# Mutating an antibody Fv against an acyl carrier protein

The target, acyl carrier protein from Desulfosporosinus: MFNQVVAIITKYQDANLEKIHKDSHLIHDLSLNSLEIVEMVCDLEESFGIEIPDAHISQFKTIGDILEYLDQRTHQQVLS

The starting Fv: VH: QVQLQQSGPELVRPGASVKMSCKASGYTFTSKFMHWVKQRPGQALEWIGMIDPDDGETTLNQKFRGKATLNVDKSSNTAYMQLSSLTSEDSAVYYCARFTFPLAYWGQGTTLTVSS VL: DIQMTQSPASLSASVGETVTITCRASENIRKDLTWYQQKQGKSPQLLVYNANNLAEGVPSRFSGSGSGTQFSLKINSLQPEDFGGYFCQHPYSLPLTFGGGTKLEVK

The site centered on the helical target residues A55, H56, S58 and Q59, with E51, P53 and K61 in neighboring loops and D65 to R73 along another helix. Antibody residues carry H: (heavy) or L: (light) and are numbered sequentially along each chain; residues without a prefix belong to the target.

At the start, H:F33, H:H35 and H:M50 gathered around Q59, while H:F101, L:D32 and L:P91 met H56. Salt bridges joined H:K32 to D65, H:D52 to K61 and L:R30 to E51. Each design was built on, and compared with, the best one so far, called the template. All structures and changes in binding described here were calculated, and none was measured.

1. H:S31R+H:F101I+L:D32E+L:N50H lowered predicted affinity. No reliable pose emerged, so the new contacts were unknown. H:S31 and L:N50 had only grazed the target, whereas H:F101 had packed against H56, Y69 and Q72, and L:D32 had hydrogen-bonded to H56. Disturbing these two neighbors of the histidine may have been the cost.

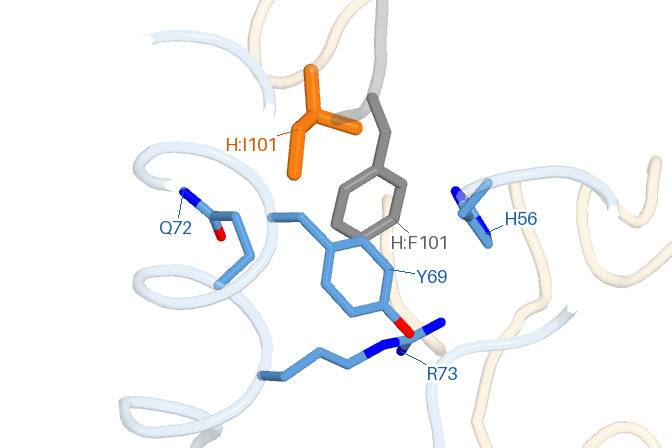
H:F101I is overlaid on the template's pose near H56, Y69, Q72 and R73, with the old side chain gray, the new one orange and target residues blue. Each close-up shows one of several predicted models, with close polar atoms joined by dashes; some don't hold up in repeat predictions, and the text doesn't count them.

2. L:P91D was disfavored by the calculation. This CDR-L3 proline had packed against H56 and hydrogen-bonded to it through the backbone; the aspartate variant could not be placed with confidence. A second carboxylate close to L:D32 may have been hard to accommodate.

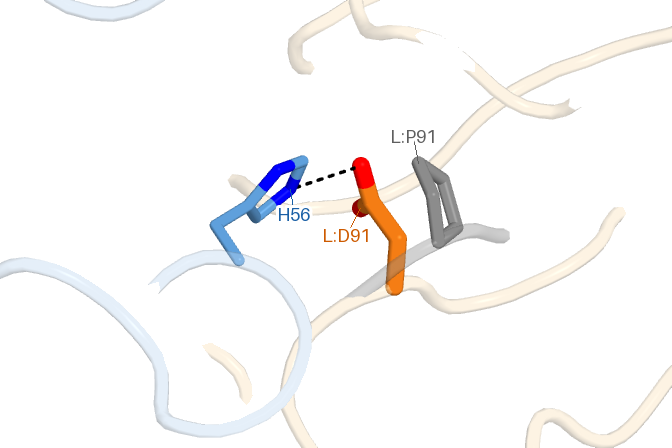
L:P91D is shown beside H56.

3. With H:S31Q+L:P91L, predicted affinity was again lower. The pose was uncertain. H:S31 had made only glancing contact with K61 and D65, so suspicion fell more on the bulkier leucine beside H56, although the two mutations were not separated.

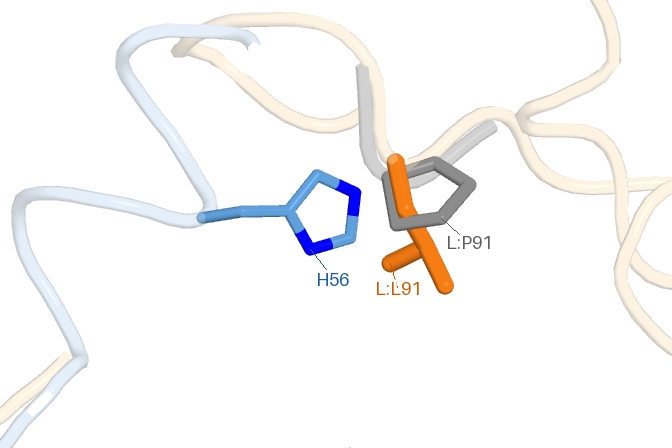
L:P91L is superimposed on the template's pose at H56.

4. H:T100D+H:L103R+L:D32F+L:L94W raised predicted affinity and became the template. In CDR-L1, L:F32 gave up the aspartate's hydrogen bond to H56 but packed against P53, H56 and R73, all good partners for an aromatic face. In CDR-L3, L:W94 kept the leucine's contact with A55 and added packing and a hydrogen bond at S58. Neither new CDR-H3 residue touched the target steadily.

Elsewhere, H:T30 and H:F99 gained backbone hydrogen bonds to K61 and Q59, and H:K32 switched from D65 to E68. The contacts of H:M50 with Q59 and H:D54 with H28 were lost. The two aromatics offered a plausible explanation, but the gain belonged to the whole set.

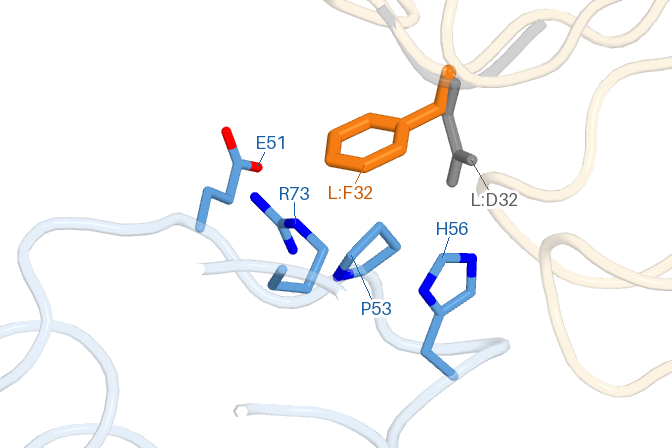
L:D32F is shown with E51, P53, H56 and R73, the old binder overlaid on the new pose.

5. H:D52P+H:F99Y+L:K31R+L:W94E was strongly disfavored. No dependable structure was obtained. Proline removed the charge that had paired with K61, and glutamate replaced the ring that had covered A55 and S58; either could have hurt. The arginine also preserved a positive charge where L:K31 had sat close to R73.

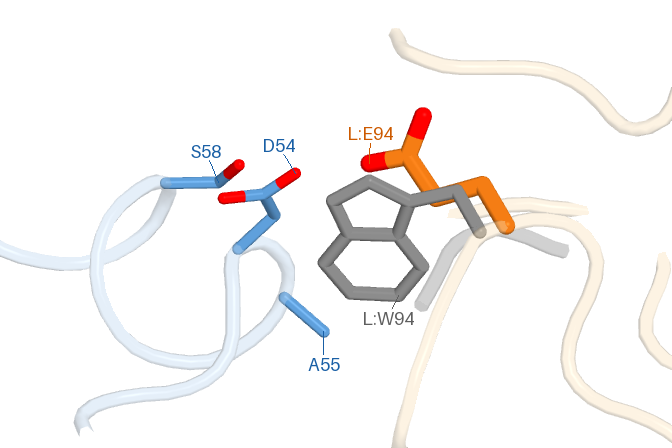
L:W94E is overlaid on the template's pose near D54, A55 and S58.

6. L:F32Q alone made predicted affinity much lower. Glutamine still touched P53 and formed a hydrogen bond to H56, but the ring's packing on H56 and R73 was gone. New links from H:K32 to D65 and L:N50 to Q76 did not compensate. This suggested that broad packing was worth more here than a polar bond to the histidine.

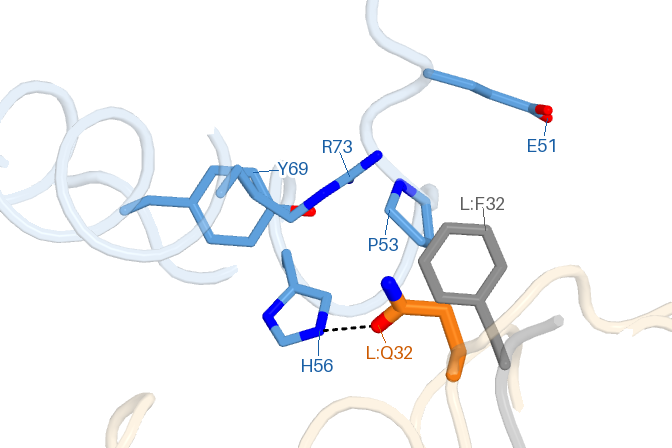
L:F32Q is shown among E51, P53, H56, Y69 and R73.

7. For H:K32I+H:F101P+L:R30S+L:W94S, predicted affinity fell sharply. The complex could not be modelled reliably. The mutations removed the charges paired with E68 and E51, along with two rings that had lain against A55, H56 and S58. With so much removed at once, no single loss could be blamed.

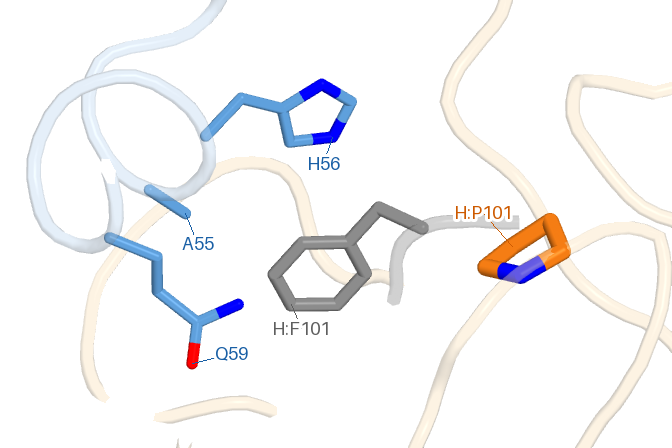
H:F101P is placed on the template's pose beside A55, H56 and Q59.

8. The calculation disfavored H:P102I+L:Y49F+L:N53H+L:S93T. H:I102 packed on Q72 as proline had, and the light-chain positions contributed little contact before or after. H:M50 and H:F101 gained packing on Q59 and Y69, but H:F99 lost its backbone bond to Q59 and H:D100 came close to the like-charged E68. These indirect changes may have accounted for the decline.

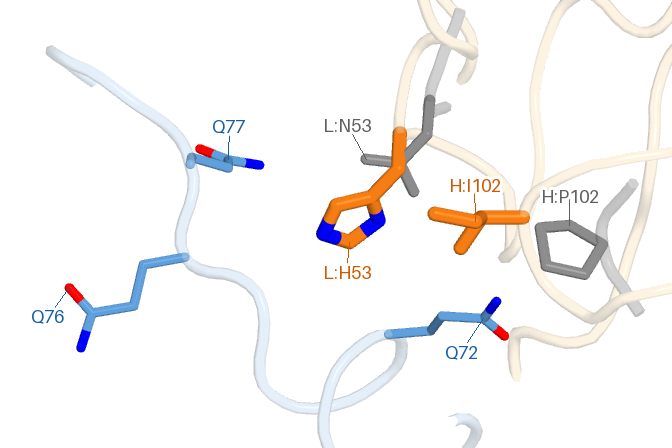
H:P102I and L:N53H are shown with Q72, Q76 and Q77.

9. L:P91D, tried on the current template, gave higher predicted affinity and was carried forward. Aspartate kept the backbone hydrogen bond to H56 and added a second bond, a natural pairing of carboxylate and imidazole, while L:Y92 lost its bond to E51. The same mutation had been disfavored in design 2. One possible reason was that L:D32 had since become phenylalanine, leaving one acid at this histidine instead of two, though three other residues also differed.

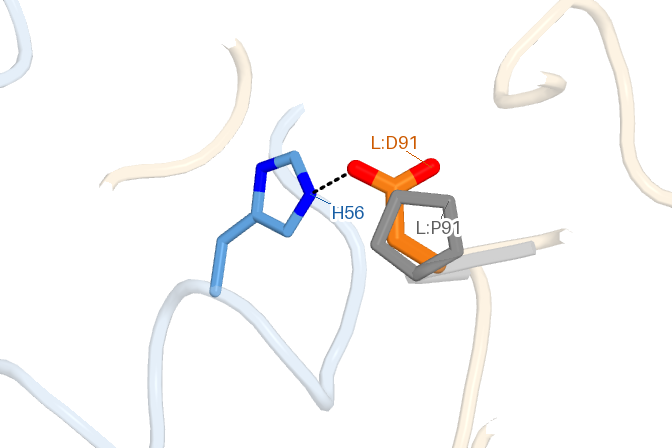
L:P91D is shown next to H56.

10. H:F33L was heavily disfavored. The CDR-H1 phenylalanine had packed against Q59 and K61, whereas leucine lay against S58. H:H35 and H:F99 both lost their hydrogen bonds to Q59, and H:F101 gained packing on A55. The flat ring probably helped hold Q59 in place for its polar partners, something hydrophobicity alone did not achieve.

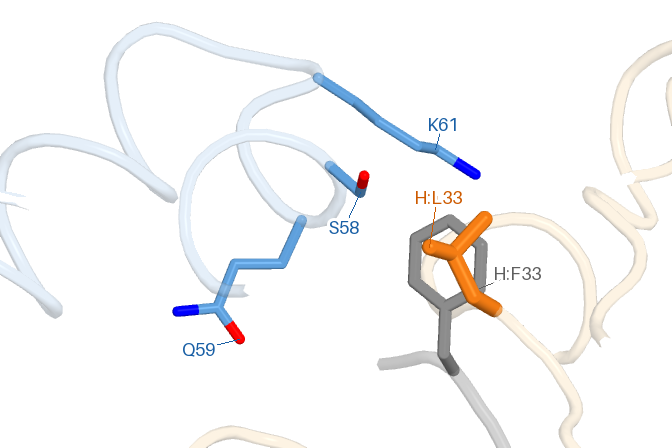
H:F33L is shown with S58, Q59 and K61.

11. H:H35K+H:F99A+L:D91E+L:W94Y brought a large drop in predicted affinity. Both heavy-chain positions lost their hydrogen bonds to Q59. L:E91 still bonded to H56, but no longer through the backbone, and L:Y94 preserved contact with A55 and S58, even adding a bond to the A55 backbone. L:F32 came off H56 and L:Y92 off P53. These losses apparently outweighed new contacts made by H:K32 and H:F101.

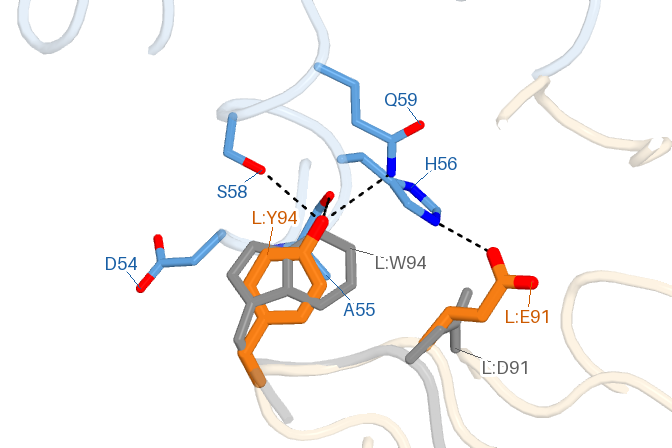
L:W94Y and L:D91E are shown with D54, A55, H56, S58 and Q59.

12. Predicted affinity was far lower for H:M50V+L:Y49S. Both side chains shrank: valine lost the methionine's light touch on Q59, and serine hardly reached Q76, against which the framework tyrosine had packed. L:W94 also lost its bond to S58, while H:P102 and L:N53 gained packing on Q72 and Q76. These modest changes did not fully explain so large a fall.

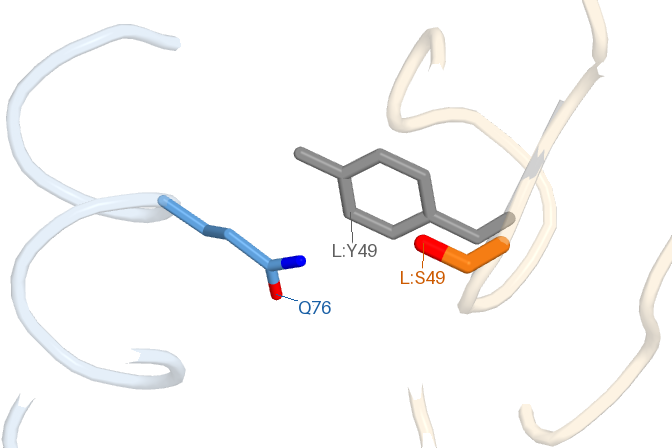
L:Y49S is shown near Q76.

13. H:F99W+H:F101L+L:Y49I+L:W94Y was markedly disfavored. Without a trustworthy pose, only the old contacts could guide interpretation. A larger ring at position H:99 may have crowded the region around Q59, while the other mutations changed the surfaces presented to H56, Q76, A55 and S58.

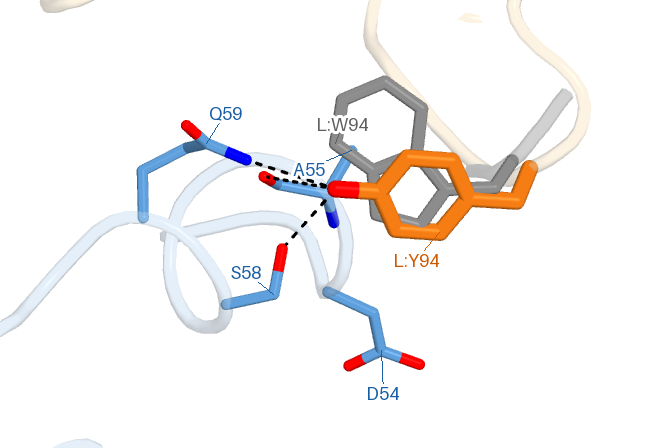
L:W94Y is overlaid on the template's pose with D54, A55, S58 and Q59.

14. H:F99K+H:P102I reduced predicted affinity greatly. Position H:102 only brushed Q72 with either side chain, but H:K99 lost the backbone bond to Q59, despite extra packing by H:M50 and H:F101. A side chain can affect a backbone bond by reshaping its loop, and either CDR-H3 mutation might have done so.

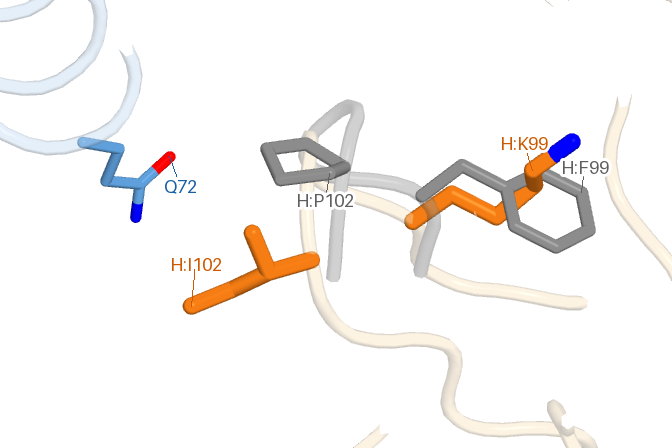
H:P102I and H:F99K are shown with Q72.

15. The calculation strongly disfavored L:S93W. The small CDR-L3 serine had just skimmed A55, whereas tryptophan packed against D54. The contacts did not explain the penalty, although covering a carboxylate with a large ring can deprive it of water without supplying a partner.

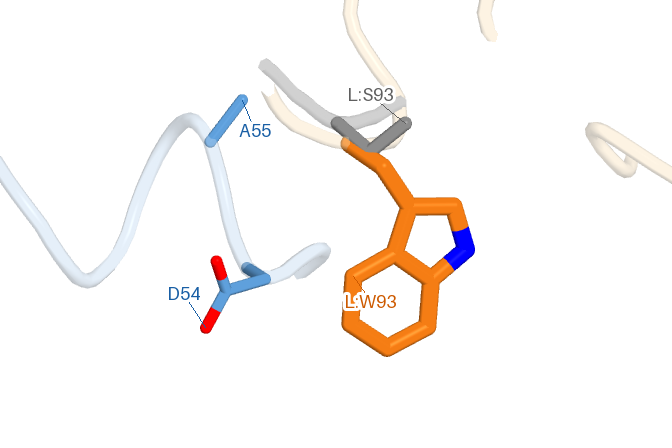
L:S93W is shown beside D54 and A55.

16. H:F99L+L:K31I gave higher predicted affinity and became the template. Leucine retained the backbone bond to Q59, and neither residue at L:31 contacted the target steadily. H:K32 regained its salt bridge to D65 and H:P102 packed on Q72, while L:Y49 left Q76. The benefit seemed indirect, perhaps from a better-seated CDR-H3 or less positive charge near R73, and could not be assigned to either mutation.

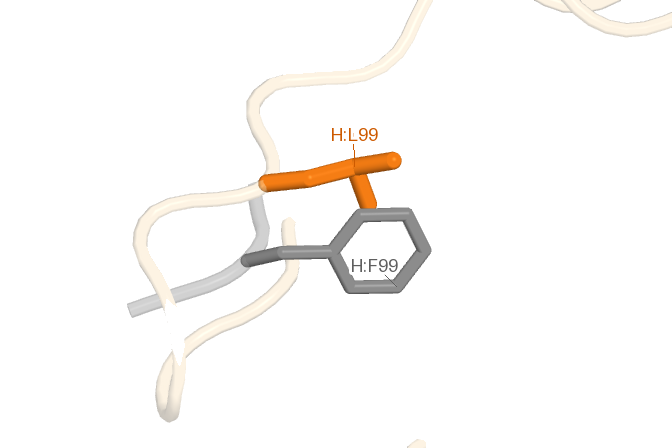
H:F99L is shown with no target residue close enough to be drawn.

Design 16 was the best overall, with a confidently modelled interface and a predicted affinity far higher than at the start. It carried H:F99L+H:T100D+H:L103R+L:K31I+L:D32F+L:P91D+L:L94W.

Its sequence: VH: QVQLQQSGPELVRPGASVKMSCKASGYTFTSKFMHWVKQRPGQALEWIGMIDPDDGETTLNQKFRGKATLNVDKSSNTAYMQLSSLTSEDSAVYYCARLDFPRAYWGQGTTLTVSS VL: DIQMTQSPASLSASVGETVTITCRASENIRIFLTWYQQKQGKSPQLLVYNANNLAEGVPSRFSGSGSGTQFSLKINSLQPEDFGGYFCQHDYSWPLTFGGGTKLEVK

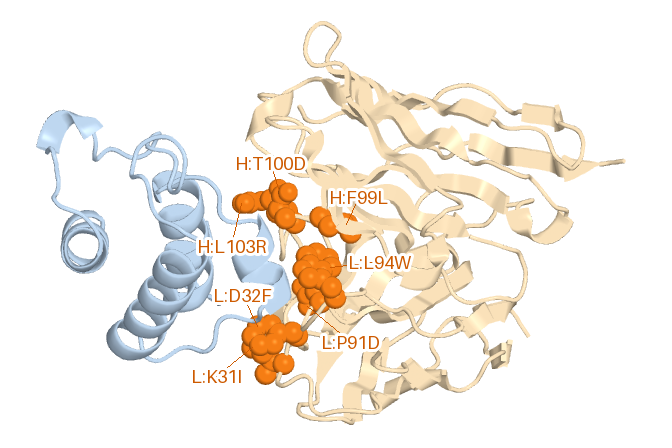
The final complex is shown with the target pale blue, the binder pale orange and side chains that differ from the start as orange spheres.

For this target, the predictions favored surrounding H56 with aromatic rings at L:32 and H:101 and, once L:F32 and its companion mutations were present, an aspartate at L:91. At Q59 they favored the ring of H:F33, with hydrogen bonds from H:H35 and the backbone of H:99, where leucine was compatible. The best design also covered A55 and S58 with L:W94 and paired opposite charges around the edge: H:K32 with D65 and E68, H:D52 with K61, and L:R30 with E51. The evidence was clearest for L:32, L:91, L:93 and H:33, which were mutated singly.

The predictions argued against exchanging L:F32 for glutamine or H:F33 for leucine, putting a bulky ring at L:93, placing acids at both L:32 and L:91, and losing the hydrogen bonds to Q59. An added contact was not enough by itself, and a mutation disfavored on one template could be favored on another.